# Side-chain changes in a nanobody against a Panacea domain protein

The target is an antitoxin SocA-like Panacea domain-containing protein from Hyphomicrobiales, possibly a single domain of it: MKPEFDREKFKAVVHYLCRHAGDDFGRVKLHKALYFADMLHFIDKNEPLTGVDYVKQQFGPTARHLKWALDELARDGAMRVAQENYFGLPKYVFHSVREPASNRLSDDDRTLLDEVLKFVRNFSATAISELSHNEAWLAFGIGDVIPYETAYWLVPVEITDEDVEWAKAQPIALAS

The starting binder is a 112-residue nanobody: EVQLVESGGGLVQAGGSLRLSCVASGIDYYLLFPAWYRQPPGNERDWVATIIYRREIYADSVKGRFTVSRDNAKNTLYLQMNSLEPEDTATYYCWDRANKIWGQGTLVTVSS

A model of the two together, with the target as the first chain:
Amino acid sequence: MKPEFDREKFKAVVHYLCRHAGDDFGRVKLHKALYFADMLHFIDKNEPLTGVDYVKQQFGPTARHLKWALDELARDGAMRVAQENYFGLPKYVFHSVREPASNRLSDDDRTLLDEVLKFVRNFSATAISELSHNEAWLAFGIGDVIPYETAYWLVPVEITDEDVEWAKAQPIALAS
Amino acid sequence: EVQLVESGGGLVQAGGSLRLSCVASGIDYYLLFPAWYRQPPGNERDWVATIIYRREIYADSVKGRFTVSRDNAKNTLYLQMNSLEPEDTATYYCWDRANKIWGQGTLVTVSS
Repeated sequence: MKPEFDREKFKAVVHYLCRHAGDDFGRVKLHKALYFADMLHFIDKNEPLTGVDYVKQQFGPTARHLKWALDELARDGAMRVAQENYFGLPKYVFHSVREPASNRLSDDDRTLLDEVLKFVRNFSATAISELSHNEAWLAFGIGDVIPYETAYWLVPVEITDEDVEWAKAQPIALAS
Repeated sequence: EVQLVESGGGLVQAGGSLRLSCVASGIDYYLLFPAWYRQPPGNERDWVATIIYRREIYADSVKGRFTVSRDNAKNTLYLQMNSLEPEDTATYYCWDRANKIWGQGTLVTVSS
């Protein structure tokens, strides 16, 4: 069953991630943060956080509509690149989203997003990509929508032969 | 440099309990996709349990007897093992899928 896409919640999530990500958080990491937030939510709650489609692209799963969300947030004044000219250095300001965004993100949602941001910032893009590339990546072609059910392929119960062979090749330390 | 160090193994009688710990160092945020594996003597490594975010998942052989948990403040993954059976004898390993690293292992011996 295809999960429903919640446009307004997706926009709120994008806004939250951009506000809390810091200055060096690029678009690639934003796609990854969205992907993990939705997939981990799906594993936890059996429903996605936003329901946006993730499309297989050259560098990994990408959120359909991310550009729309960023453009709309800028147009609504919720993300003010131009306000960095009014306030000096770059700053994301959530004027119009401040009230609606707080109503669209629960405490649990914010906890999940904070943990995902911490994860994405502290791992290399290669490590993050390898988590998303094994099972779901191989099953689909470029441009395909990756179903949310593939989130369960992040679960080790379906460990690939590649994961097993890699693990067996690692040194095993003796108990002291 | 990321390291995983298991502890808490030992000798225990059947029906007994042990709590294993896996302490992660060298990472600021860790163990988003951690798992416990075990390698019985003379056998291949088998998956035991994992925790992904808030969801705990267990191999059928340990379901109801083992509990996986984590403490983010201590960078530690736990495995509470209750109602231990001789078949649970193995070296237990902590695995972090995100970094593809293993711990050194801790030996659990369950006597009948």

The site is largely helical. Target residues F36, L40, F119, F123, L131 and L154 offer a hydrophobic surface to the binder's CDR1 and CDR3 loops. CDR2 meets the target's I43, L112 and acidic D44 and D108, and joins the framework in covering the target's V155–V157 loop. Numbering runs sequentially along each chain and follows no antibody scheme.

All structures and outcomes here are computed predictions, and none has been tested in the laboratory. Each round starts from the best design so far and is compared with it.

Round 1. After D28→N/F33→H/R97→K, the predicted affinity for the target is much lower. In the starting CDR1, F33 rests against target F36, L40, F119 and L154, while D28 grazes target K118 and N122. In CDR3, R97 lies against target L131. The variant has no reliable pose. A polar histidine may suit those hydrophobic neighbors poorly, but the three mutations cannot be judged separately. The starting design stays.

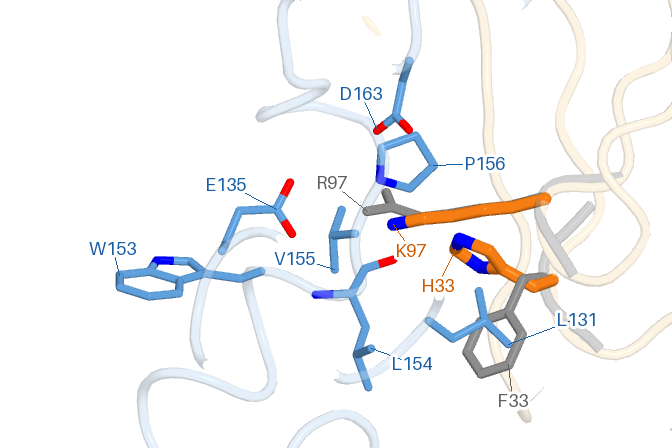
R97→K and F33→H are laid onto the earlier pose near target L131, E135 and L154, with old side chains gray, new ones orange and target residues blue. Throughout, dashed lines are the polar contacts of just the one model drawn; a bond that most other predictions lack is treated as absent in the text.

Round 2. Predicted binding after Y29→R/F33→G/N99→Y is about unchanged. In CDR1, Y29 lies against target K118 and F119, whereas R29 forms a salt bridge with target E115 but sits near the like charge of K118. G33 gives up the ring's contacts, and in CDR3, Y99 meets target F123 as N99 does. Binder L31 now reaches target L40 and F119, and binder L32 reaches target F36, which may compensate for the missing ring. The mutations are not kept.

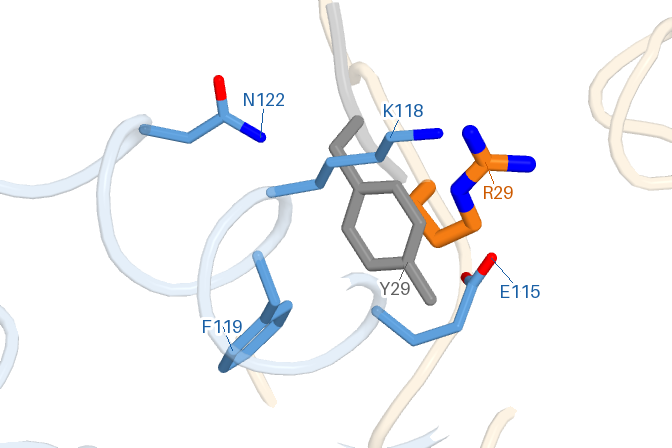
Y29→R is shown with target E115, K118, F119 and N122.

Round 3. Y53→S is predicted to diminish affinity. This CDR2 tyrosine sits against target D44 and L112, and with serine the binder cannot be placed with confidence. Serine retains a hydroxyl but lacks the ring, so the tyrosine's reach and broad packing surface probably matter. Y53 stays.

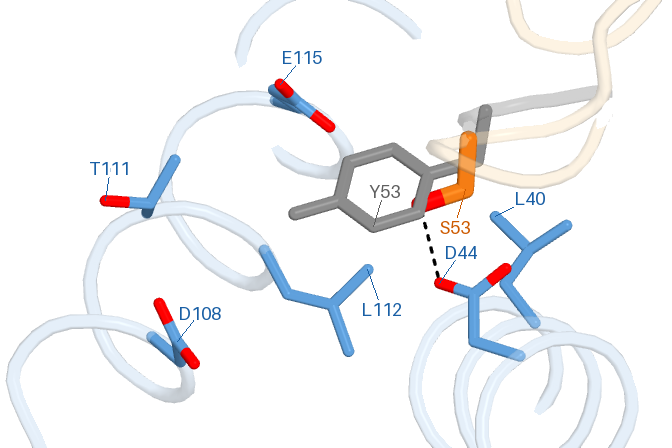
Y53→S is shown with target L40, D44, L112 and E115.

Round 4. The computed effect of L32→V/Y53→N/N99→M on binding is strongly unfavorable. Beforehand, CDR1's L32 touches target L40 and F119, Y53 touches target D44 and L112, and N99 touches target F123. No dependable pose emerges afterward. Losing the tyrosine ring plausibly contributes, as in round 3, and the shorter valine may add to the cost. All three mutations are dropped.

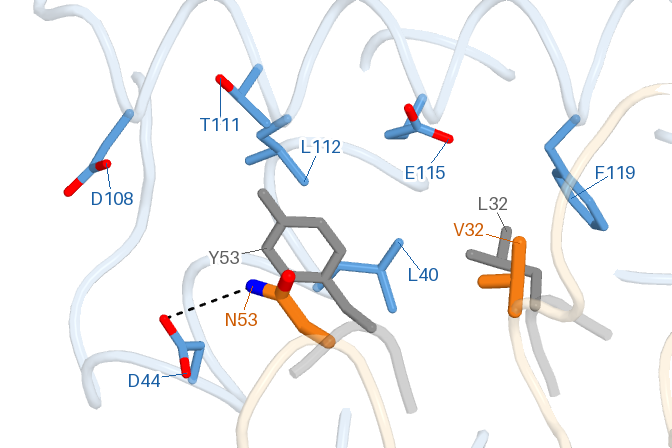
Y53→N and L32→V are shown with target L40, D44, L112 and F119.

Round 5. When you put Y30→A/R97→I/A98→M into the binder, its predicted affinity rises. Position 30 in CDR1 makes no lasting target contact with either side chain. In CDR3, I97 keeps the contact with target L131 and adds P156, while M98 keeps alanine's contacts with target F119 and F123 and adds L131. Fuller coverage of this hydrophobic patch is a likely reason, though this round isolates no mutation. The variant becomes the best design so far.

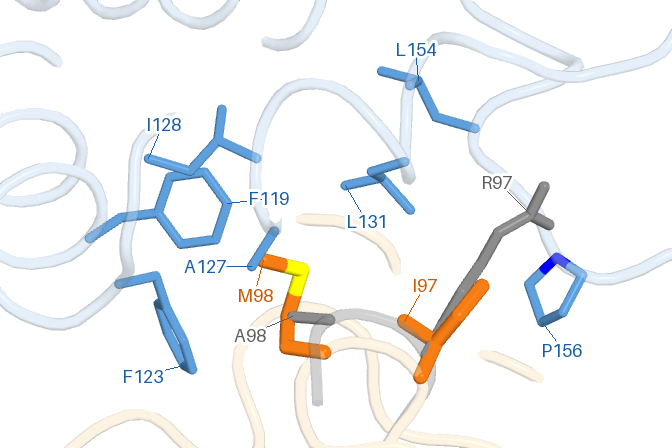
R97→I and A98→M are shown with target F119, F123, L131 and P156.

Round 6. In the Y53→M/R54→E/R55→W variant, the binder's modelled hold on the target is much weaker. In the unchanged CDR2, Y53 contacts target L40, D44 and L112, R54 forms salt bridges with target D44 and D108, and R55 leans on target I43 and hydrogen-bonds to target Y152. The variant's pose is uncertain, but glutamate would presumably be repelled by the two aspartates, and the tyrosine ring is again missing. The round 5 design stays.

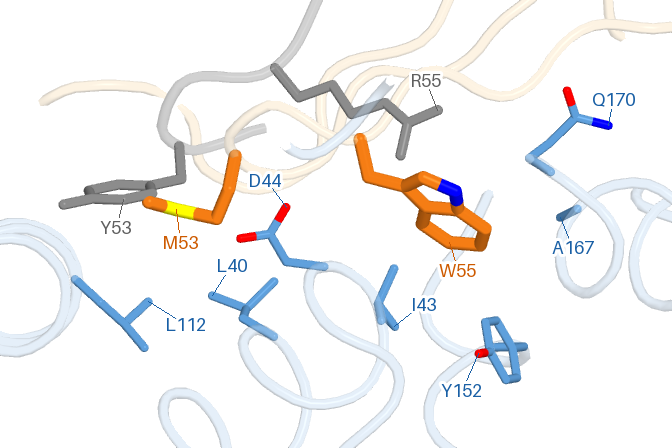
Y53→M and R55→W are shown with target I43, D44, L112 and Y152.

Round 7. After Y29→F/L32→K/K100→L, the computed affinity is far lower. The mutations replace Y29 beside target N122, L32 against target F119, and CDR3's K100, which forms a salt bridge with target E130. There is no trustworthy new pose. Placing a charge against an aromatic surface and removing an ion pair could each be costly. None is kept.

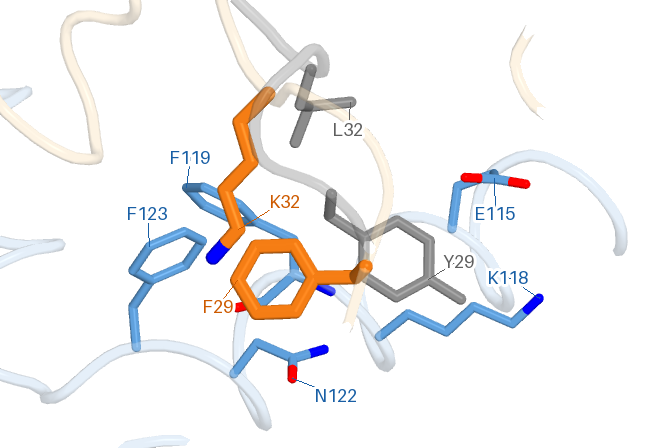
L32→K and Y29→F are laid onto the earlier pose near target E115, F119 and N122.

Round 8. Predicted binding after Y29→E/T50→L/K100→R is greatly reduced. Y29 and K100 start with the same partners as in round 7, and CDR2's T50 sits against target V155. Leucine might crowd the target loop, while arginine at least preserves the positive charge. Without a reliable pose, the cause remains open. The variant is set aside.

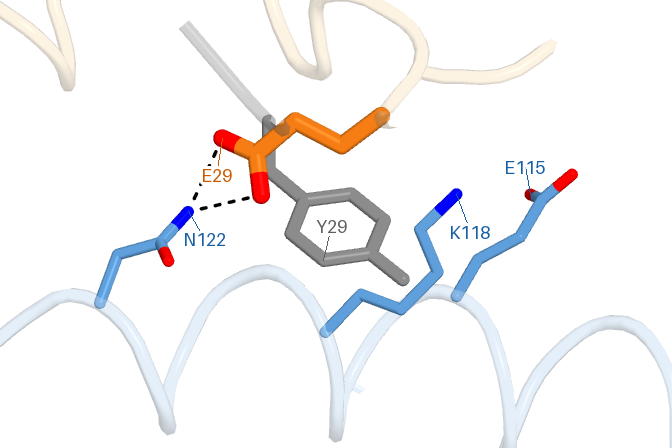
Y29→E is shown with target E115, K118 and N122.

Round 9. M98→A is expected to diminish affinity. Alanine still touches target F119 and F123 but falls short of L131. Elsewhere, binder Y29 leaves target N122 and binder R55 loses its hydrogen bond to target Y152, although binder N99 settles against target F123. This lone reversal supports a role for M98 in round 5's gain, probably through its longer reach. M98 stays.

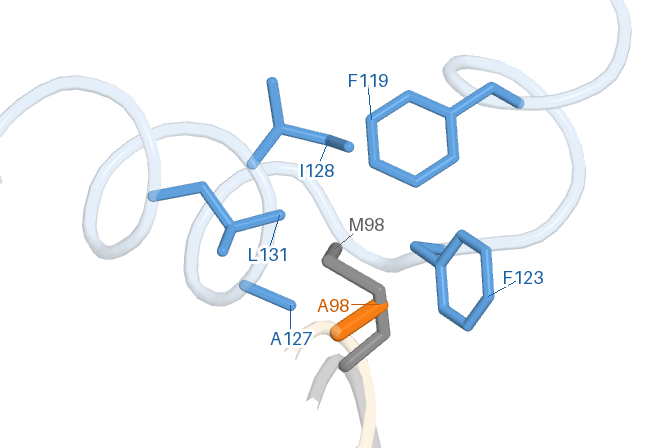
M98→A is shown with target F119, F123 and L131.

Round 10. The predicted effect of L32→I/R54→Y/I97→F is strongly unfavorable, and the binder has no convincing pose. Tyrosine cannot reproduce R54's salt bridges with target D44 and D108, which may explain part of the loss. The other mutations remain hydrophobic but alter the shapes presented to the target, at F119 for position 32 and at L131 and P156 for position 97. The round 5 design stays.

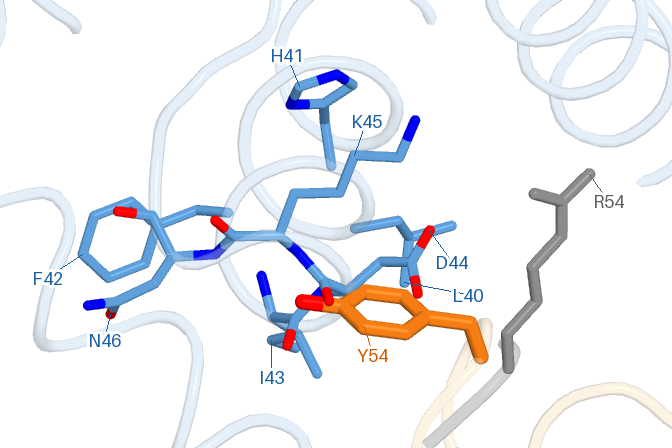
R54→Y is laid onto the earlier pose near target I43, D44 and K45.

Round 11. When you put I52→V/I97→K/N99→L into the binder, its modelled affinity rises. In CDR2, V52 keeps contact with target I43 but loses V155. K97 gives up target L131, lies along target L154 and P156, forms a salt bridge with target E135 and hydrogen-bonds to the backbone of target W153. L99 rests on target F123, which N99 only brushes. Elsewhere, binder W47 gains a hydrogen bond to the backbone of target P156, while binder F33 loses target F36 and F119. Lysine's long stem and charged tip appear to suit this mixed surface, but K97 is also present in round 1's loss, so the credit belongs to the set. All three mutations are carried forward.

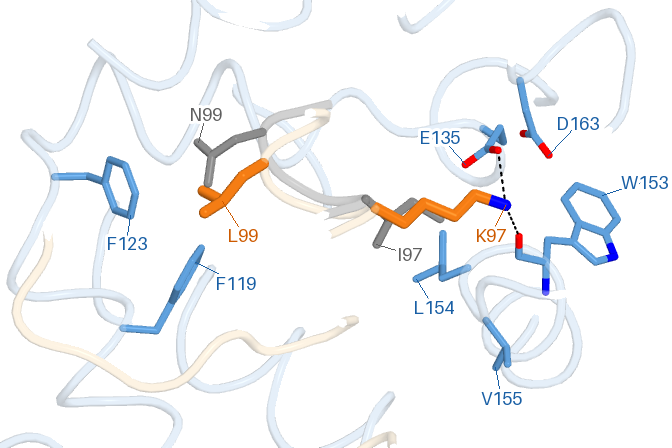
I97→K and N99→L are shown near target F123, E135, W153 and L154, with the old binder laid onto the new pose.

Round 12. In the P34→M variant, the binder's predicted hold is stronger. Both side chains merely graze target P156, so direct contact does not explain the gain. Nearby in CDR1, D28 gains a salt bridge with target K118, and Y29 meets target N122 and F123, although some contacts disappear, including W47's new hydrogen bond. Replacing the rigid proline may let the loop settle differently. This becomes the best design so far.

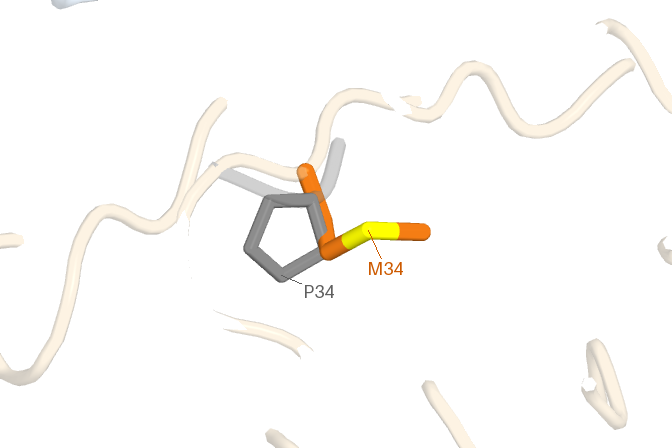
P34→M is shown with no target residue close enough to be drawn.

Round 13. After T50→M/R54→N/M98→W, the expected affinity is lower. M50 still contacts target V155 and P156 but lacks threonine's hydrogen bond to the P156 backbone. N54 touches target D44 without the salt bridges to D44 and D108. W98 meets target F119 and L131, just as M98 does. The lost polar interactions offer the likeliest explanation, and the round 12 design stays.

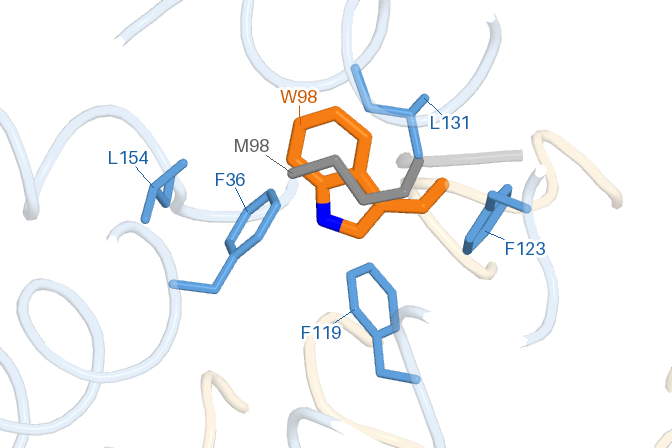
M98→W is shown with target F36, F119, F123 and L131.

Round 14. Computed binding after W95→I is about the same. This CDR3 position trades target W166 for I159, and the pose shifts. Binder W102 gains target K168, while binder A35 and T50 lose their packing against target P156 and binder V52 leaves target I43. The gains and losses may roughly cancel. W95 is retained.

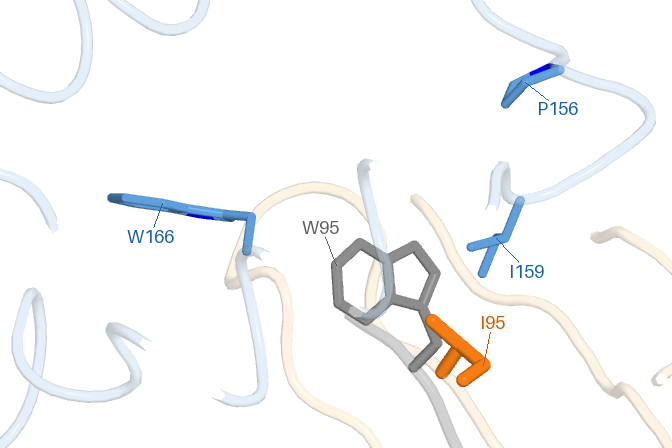
W95→I is shown with target P156, I159 and W166.

Round 15. I27→L/L32→Y/R55→Y is predicted to diminish affinity sharply. In CDR1, L27 loses isoleucine's contact with target N122. Y32 keeps leucine's contacts with target L40, E115 and F119, and adds both packing and a backbone hydrogen bond at target V116. Y55 stays against target I43 but loses arginine's hydrogen bond to its backbone. These mixed changes do not readily explain so large a drop. The variant is discarded.

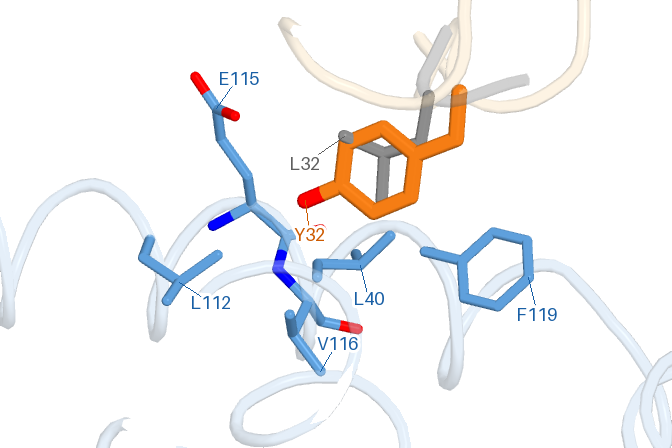
L32→Y is shown with target L40, E115, V116 and F119.

The best design overall comes from round 12. It carries Y30→A/P34→M/I52→V/R97→K/A98→M/N99→L, ranks far above the start in predicted binding, and has a confidently modelled interface. Its sequence is: EVQLVESGGGLVQAGGSLRLSCVASGIDYALLFMAWYRQPPGNERDWVATIVYRREIYADSVKGRFTVSRDNAKNTLYLQMNSLEPEDTATYYCWDKMLKIWGQGTLVTVSS

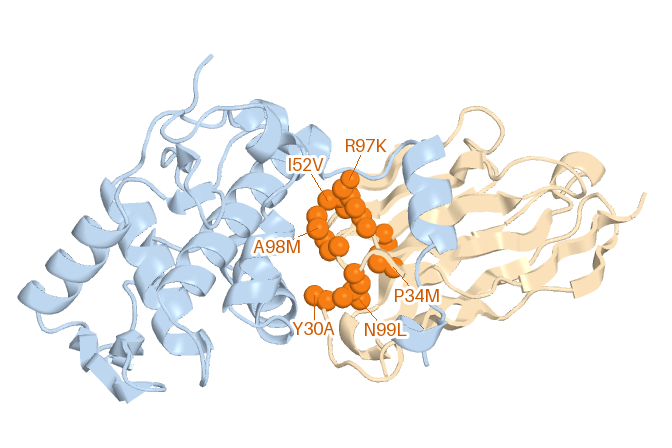
The final complex has the target in pale blue and the binder in pale orange, with side chains that differ from the start as orange spheres.

For this target, the predictions favor hydrophobic CDR3 side chains over target F119, F123 and L131. Methionine at 98 outperforms alanine in a direct comparison, while L99 and K97, the latter along target L154 and P156, are supported as part of a set with V52. In CDR2, they favor the ring of Y53 beside target L112 and a positive R54 facing target D44 and D108, with T50 and R55 hydrogen-bonding to the target backbone. In CDR1, they favor methionine over proline at 34, apparently for indirect reasons, and leucine at 32 against target L40 and F119. Binder W95 can give way to isoleucine, and F33 to glycine in one combination, with little predicted change.

The predictions argue against shrinking Y53 or M98. They also disfavor every variant that replaces L32, removes the positive charge at 54, or swaps T50 or R55 for a hydrophobic or aromatic residue, though those mutations appear only alongside others.